# Minibinder substitutions against the carrier domain of L-2-aminoadipate reductase

The target was the carrier domain of the L-2-aminoadipate reductase large subunit from Penicillium chrysogenum.

Target sequence: QALSETEQTLAQVWAKLIPNVTSRMIGPDDSFFDLGGHSILAQQMFFELRRKWRVIDISMNAIFRSPTLKGFASEIDRLL

Starting binder: MFRRLVARFRELRDAIRRGDAEAVSATLDEISAILNEIFERYHDDDEKYREYRRLLDIYFAVARASH

Predicted starting complex, target first:
Amino acid sequence: QALSETEQTLAQVWAKLIPNVTSRMIGPDDSFFDLGGHSILAQQMFFELRRKWRVIDISMNAIFRSPTLKGFASEIDRLL
Amino acid sequence: MFRRLVARFRELRDAIRRGDAEAVSATLDEISAILNEIFERYHDDDEKYREYRRLLDIYFAVARASH
């Protein structure tokens, strides 16, 4: 099943931030934390979301609430 | 800004101890907003960034434990 536009863009961000991971490797049920994400990488992700995507009100708590690619992309879509 | 953040972490601790899930979630959102402000203002100040980094790590540990 094809990734949504938000999921595709988010996977590219995760691949840029998380070492040794390509966007093609990331499926909808893969967790940010299981892929190697942590505090500093998350801060960089949220900074990019605010600056590039203009998702200004997103809370870092959202990645803990919905840590999978699909789940977090849904959190972002609700704010767009 | 750091003083406000410390107060919010104290409130978070208290909410966790009393089992108030709504307060925990709301306080995590408030702390996130303050951390974002600190990063944007002080990311190029070595001393303040070091303190931010420590508080960010604490935030992540507590938020992960709350989910």

All structures were predicted, and every binding outcome was computed from them rather than measured.

## Val24→Glu/Phe39→Tyr/Ala63→Arg/His67→Arg

In the starting binder, the first incumbent, Phe39 touched target Gln43 and Phe47, Ala63 touched Phe64, and His67 met Asn61, Phe64 and Arg65. Val24 had no steady partner. The modelled interaction became much weaker, with no reliable pose. Arginine may have been too bulky for Ala63's place, but no substitution was isolated.

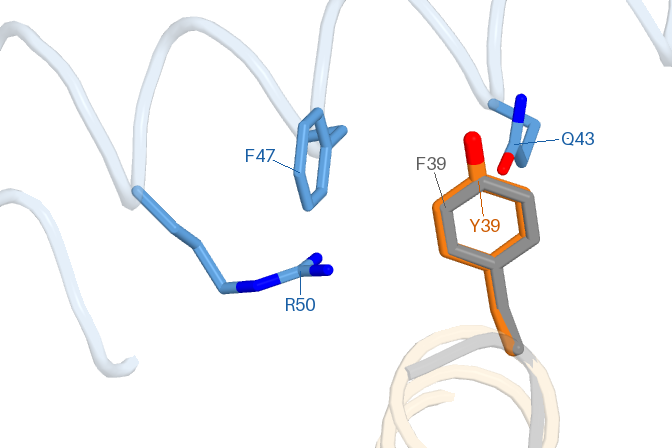
Phe39→Tyr is shown near target Gln43, Phe47 and Arg50, with the old side chain gray, the new one orange and target residues blue. Each close-up shows one of several predicted models, with close polar atoms joined by dashes; some don't hold up in repeat predictions, and the text doesn't count them.

## Glu40→Asp/His67→Arg

Binder Glu40 formed a salt bridge with target Arg50, and His67 hydrogen-bonded to Asn61. This design was predicted to bind worse. Asp40 kept the bridge, while Arg67 bonded to the target's Phe64 backbone but gave up Asn61 and Arg65, possibly a poor exchange.

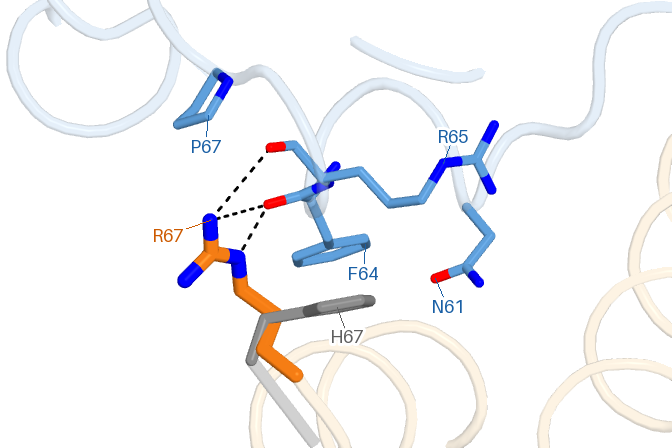
His67→Arg is shown near target Asn61, Phe64 and Arg65.

## Ser25→Gly/Ser32→Ala/Arg53→Tyr/Phe60→Arg

Binder Ser25 grazed target Asn61, Ser32 bonded to the Met60 backbone, Arg53 touched Ile40, and Phe60 lay among Phe33, Ser39, Ala42 and Phe64. Predicted binding fell sharply, and no dependable complex emerged. Removing a hydroxyl and putting charge into a largely nonpolar patch were plausible causes.

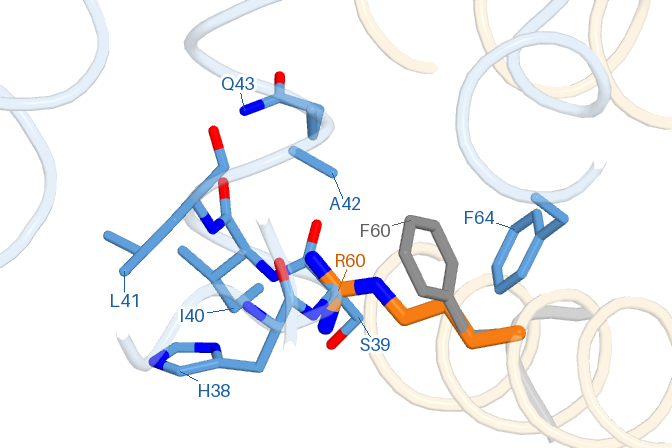
Phe60→Arg is shown near target Ser39, Ala42 and Phe64.

## Glu40→Thr/Leu56→Ile

Binder Glu40 paired with target Arg50, while Leu56, on helix 3, rested against target Ser39, Gln43 and Met60. The substitutions were predicted to be very harmful. Thr40 made no steady contact and Ile56 only brushed Gln43, suggesting costs in both charge pairing and shape fit.

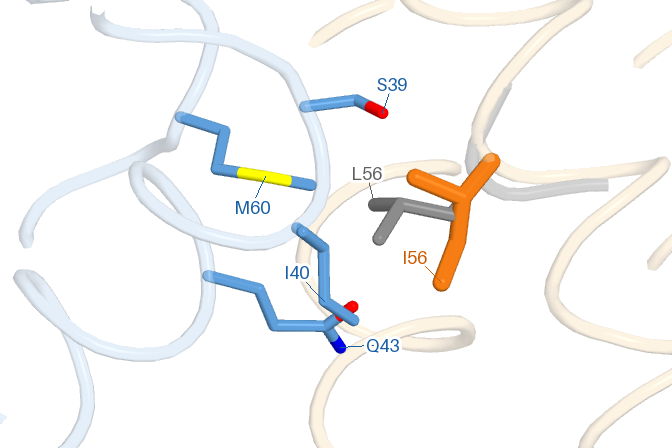
Leu56→Ile is shown near target Ser39, Gln43 and Met60.

## Asp57→Thr/His67→Tyr

Binder Asp57 and His67 hydrogen-bonded to target Ser39 and Asn61, respectively. The modelled interaction weakened. Tyr67 kept histidine's partners, but Thr57 scarcely reached Ser39, and binder Ser32 lost its bond to target Met60. These losses apparently outweighed new bonds to Asn61 elsewhere.

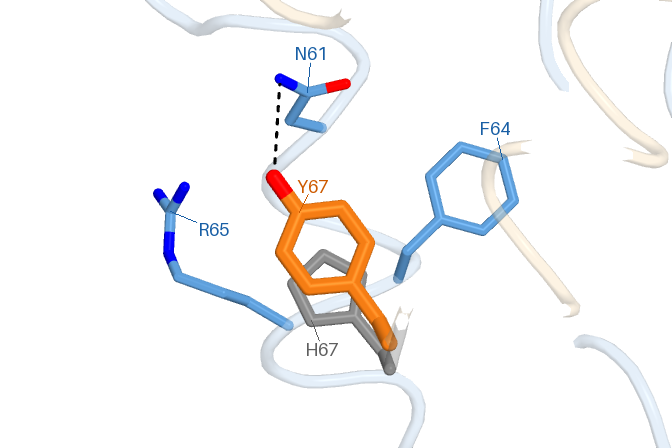
His67→Tyr is shown near target Asn61, Phe64 and Arg65.

## Tyr49→Ile/Leu56→Ser/Tyr59→Trp/His67→Tyr

Binder Tyr49 skimmed target Ile40, Leu56 and Tyr59 lay against Met60, and Tyr59 and His67 bonded to Asn61. Much worse binding was predicted, and the binder's placement was uncertain. Shrinking one neighbor of Met60 while enlarging another may have spoiled the packing.

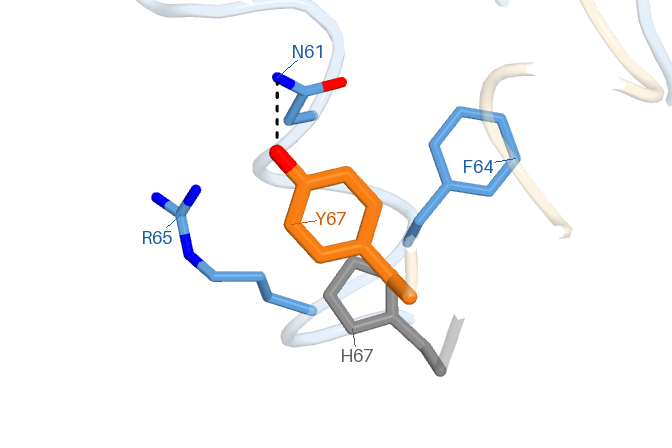
His67→Tyr is shown with target Asn61, Phe64 and Arg65.

## Glu11→Arg/Asn36→Asp/Phe39→Tyr/His67→Arg

Binder Asn36 bonded to target Arg50, Phe39 touched Gln43 and Phe47, and His67 bonded to Asn61; Glu11 had no steady contact. The combination was predicted to be very harmful. Without a trustworthy pose, the contacts offered no explanation.

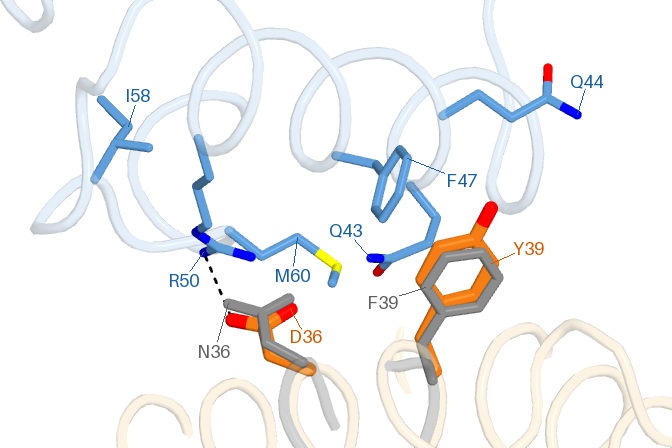
Asn36→Asp/Phe39→Tyr is shown near target Gln43, Phe47 and Arg50.

## Ser32→Trp/Tyr52→Leu/Leu56→Arg/His67→Trp

Binder Ser32 and Leu56 both contacted target Met60, Tyr52 touched Gln43, and His67 lay against Phe64 and Arg65. The modelled interaction was far weaker and had no clear geometry. Tryptophan and arginine probably crowded the surface around Met60.

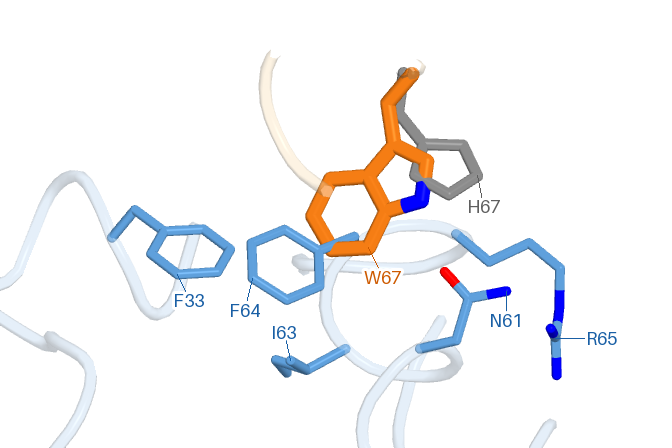
His67→Trp is shown near target Asn61, Phe64 and Arg65.

## Ser25→Asp/Asn36→His/Glu40→Asp/His67→Arg

On binder helix 2, Ser25 grazed target Asn61, while Asn36 and Glu40 engaged Arg50; the terminal His67 bonded to Asn61. This design was predicted to bind better and became the incumbent, carrying all four substitutions forward.

Asp25 hydrogen-bonded to target Asn61 and formed a salt bridge with Arg65. His36 lay against target Phe46, Arg50 and Met60 and bonded to the Ile58 backbone. Asp40 retained the Arg50 bridge, and here Arg67 bonded to Asn61. Because Glu40→Asp/His67→Arg had been unfavorable as a pair, the gain likely came from Asp25's complementary charge, His36's polar ring, or both.

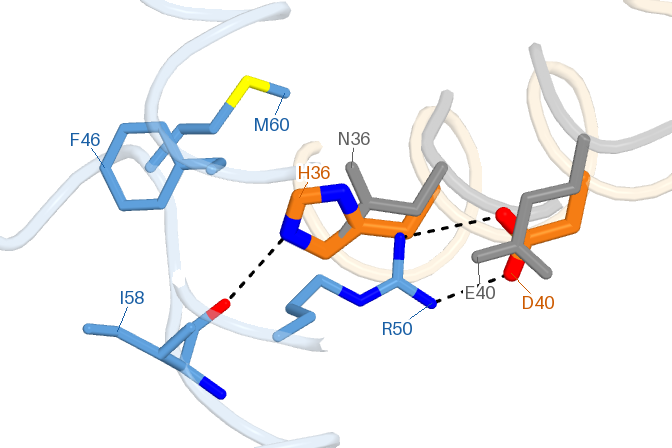
Asn36→His/Glu40→Asp is shown near target Phe46, Arg50, Ile58 and Met60.

## Asp57→Gln/Phe60→Ala/Ala63→Thr/Arg64→Leu

Binder Asp57 bonded to target Ser39, and binder Phe60, Ala63 and Arg64 surrounded target Phe64. Against the new incumbent, predicted binding was much worse. No reliable pose remained, perhaps because alanine could not fill the space left by Phe60's ring.

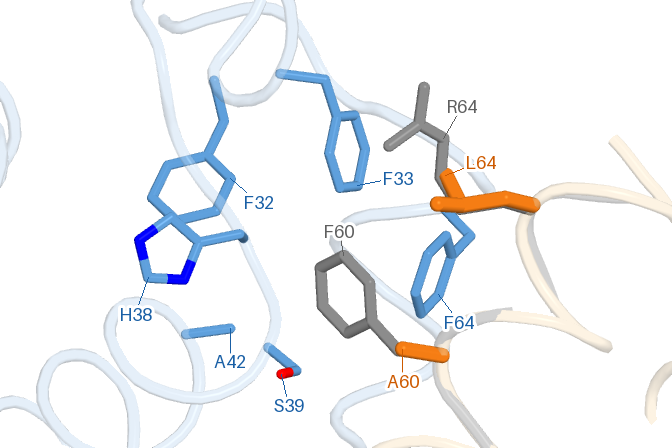
Phe60→Ala/Arg64→Leu is shown near target Phe33, Ala42 and Phe64.

## Leu35→Pro/Phe39→Ile/Arg53→Tyr/Phe60→Trp

Binder Leu35 touched target Met60, Phe39 touched Gln43 and Phe47, Arg53 touched Ile40, and Phe60 covered the Phe64 patch. The modelled interaction weakened greatly, leaving the complex poorly defined. Proline may have disrupted binder helix 2, although the other substitutions could also have contributed.

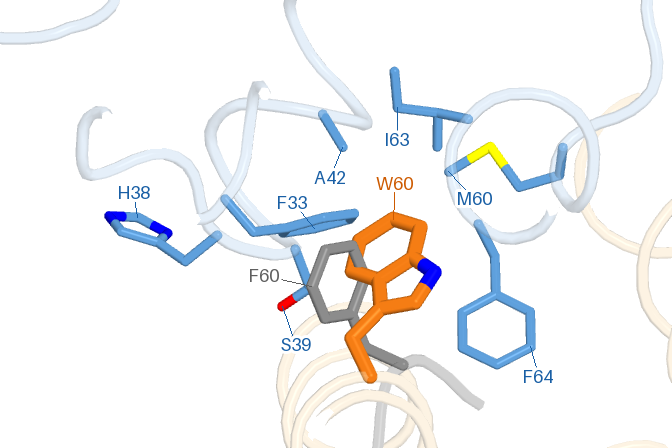
Phe60→Trp is shown near target Phe33, Met60 and Phe64.

## Arg13→Ile/Ala15→Arg/Glu47→Asp/Tyr59→Phe

Of these binder residues, only Tyr59 steadily contacted the target, bonding to the Asn61 backbone. The set was predicted to be helpful, and all four entered the incumbent. Phe59 packed against target Met60 and Asn61, while the others still lacked partners. A nonpolar ring may have suited the methionine better, though indirect effects of the other three were not excluded.

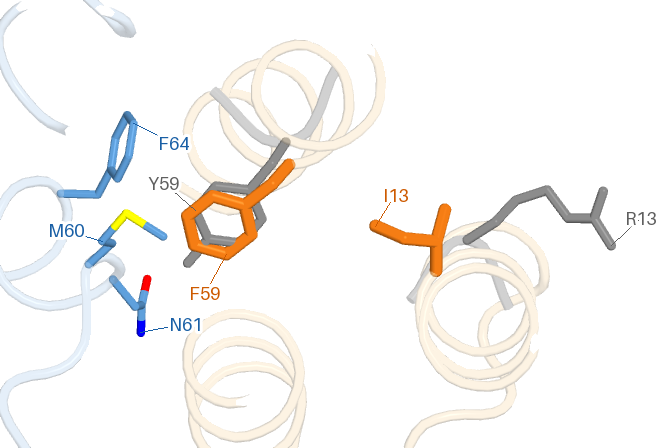
Tyr59→Phe/Arg13→Ile is shown with target Met60, Asn61 and Phe64.

## Asp25→Gly/Leu28→Phe/Asp29→Leu/Asp40→Ala

Binder Asp25 and Asp29 engaged target Asn61 and Arg65, Leu28 touched Asn61, and Asp40 paired with Arg50. Far worse binding was predicted, with no credible placement. Removing three carboxylates that faced target arginines was the likely cause.

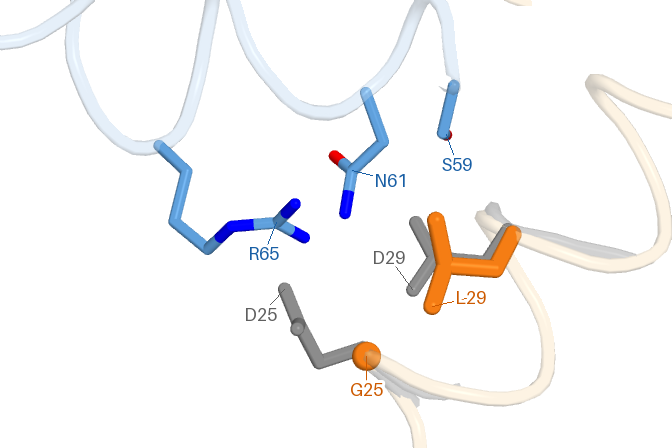
Asp29→Leu/Asp25→Gly is shown near target Ser59, Asn61 and Arg65.

## Leu28→Ile/Ser32→Asp/Leu35→Ile/Asp40→Glu

Binder Leu28 touched target Asn61, Ser32 and Leu35 met Met60, and Asp40 bridged to Arg50. The modelled interaction became much weaker. Both isoleucines kept contact, but Asp32 took over Arg50 and lacked serine's bond to the Met60 backbone. Glu40 was left unpaired and Asp25 lost target Arg65, suggesting that the added charge had rearranged the polar network.

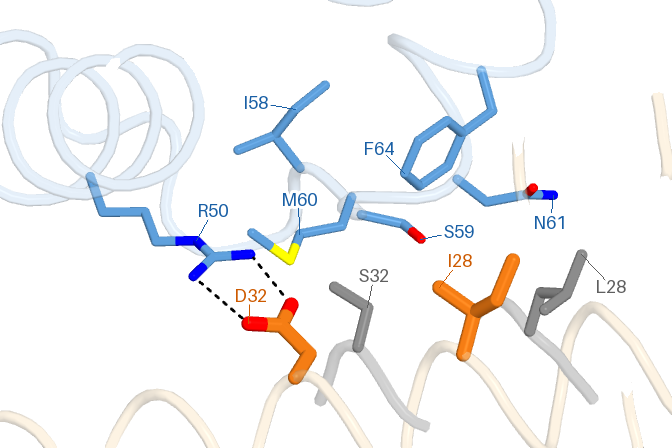
Ser32→Asp/Leu28→Ile is shown near target Arg50, Met60 and Asn61.

## His36→Met/Ala63→Val

Binder His36 touched target Arg50 and Met60 and bonded to the Ile58 backbone; Ala63 touched Phe64. The pair was predicted to be very harmful. Both new residues kept the packing, but the Ile58 bond vanished, as did binder Asp57's bond to target Ser39. Methionine's lack of a side-chain donor, valine's extra bulk, or both may have been responsible.

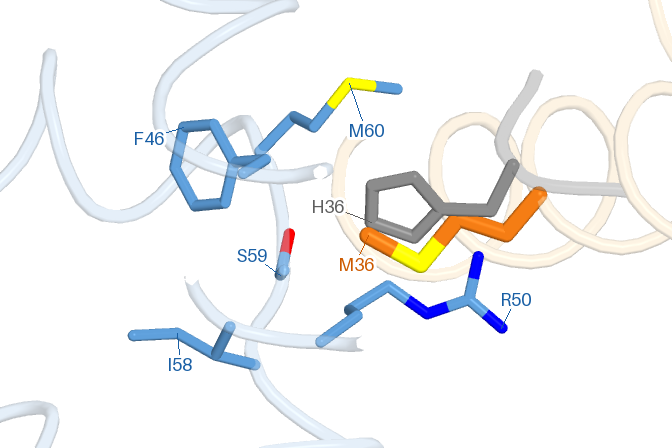
His36→Met is shown near target Arg50, Ile58 and Met60.

## Met1→Asp/Phe39→Val

Binder Met1 had no steady partner, whereas Phe39 rested on target Gln43 and Phe47. The modelled interaction grew stronger, and both substitutions joined the incumbent. Asp1 stayed unpaired and Val39 only grazed target Arg50. However, binder Arg53 gained a bond to target Gln43, and binder Phe60 reached Gln43 and Met60, while some other helix 3 contacts were lost. The smaller side chain may have let the binder settle differently, though valine was not tested alone.

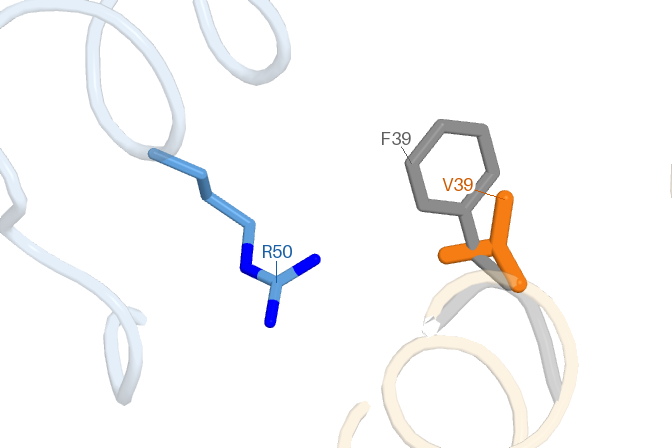
Phe39→Val is shown near target Arg50.

## Asp1→Met/Asp25→Ser/His36→Met/Asp47→Glu

Binder Asp25 bonded to target Asn61 and His36 to the Ile58 backbone; Asp1 and Asp47 lacked steady contacts. This design was predicted to bind much worse. Ser25 kept its bond, but Met36 again packed without bonding to Ile58. That loss probably mattered, perhaps along with the charge removed at position 25.

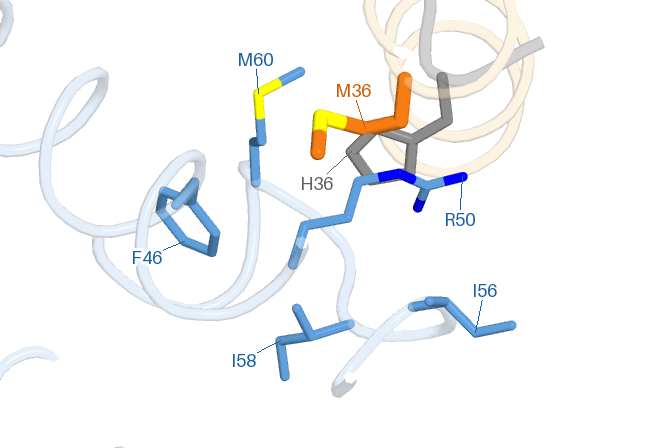
His36→Met is shown with target Phe46, Arg50, Ile58 and Met60.

## Ala23→Asp/Ala26→Glu/Thr27→Ala/His36→Asn

Among these binder residues, only His36 held steady contacts, with target Arg50, Ile58 and Met60. Predicted binding worsened. Asn36 touched Arg50 alone and the other three gained no partners, again suggesting that histidine's combination of packing and hydrogen bonding mattered.

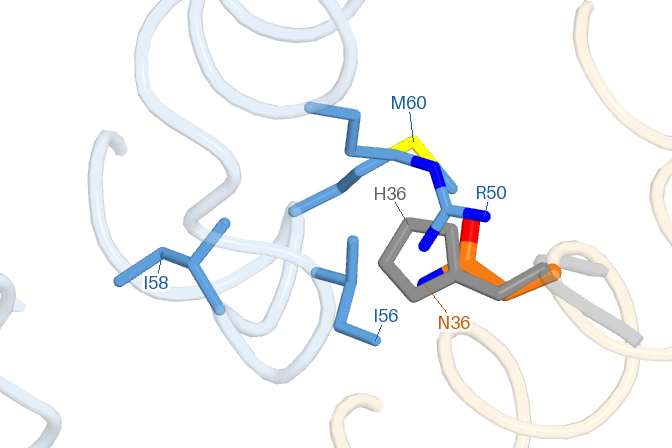
His36→Asn is shown near target Arg50, Ile58 and Met60.

## The final design and what the predictions favored

The best design was the incumbent produced by Met1→Asp/Phe39→Val, which also carried Ser25→Asp/Asn36→His/Glu40→Asp/His67→Arg and Arg13→Ile/Ala15→Arg/Glu47→Asp/Tyr59→Phe. It was predicted to bind far better than the starting binder, through a confidently modelled interface.

Final binder: DFRRLVARFRELIDRIRRGDAEAVDATLDEISAILHEIVDRYHDDDDKYREYRRLLDIFFAVARASR

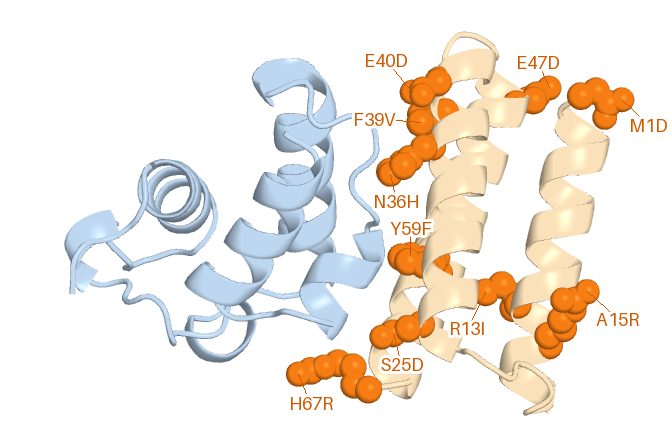
The final complex is shown with the target pale blue, the binder pale orange and side chains that differ from the start as orange spheres.

On binder helix 2, the predictions favored aspartates at 25 and 29, facing target Asn61 and Arg65, and at 40, facing Arg50. They also favored a small serine at 32 and histidine at 36, whose hydrogen bonds reached the target backbone at Met60 and Ile58. Nonpolar packing came from binder Leu35, Leu56, Phe59 and Phe60 around target Met60, with Phe60 and the small Ala63 against target Phe64. Binder position 39 did not need an aromatic ring.

The predictions disfavored designs that removed those acids, replaced binder Ser32, His36, Leu56 or Phe60, enlarged Ala63, or put proline in helix 2. Because every design combined substitutions, these preferences for individual positions remained inferences.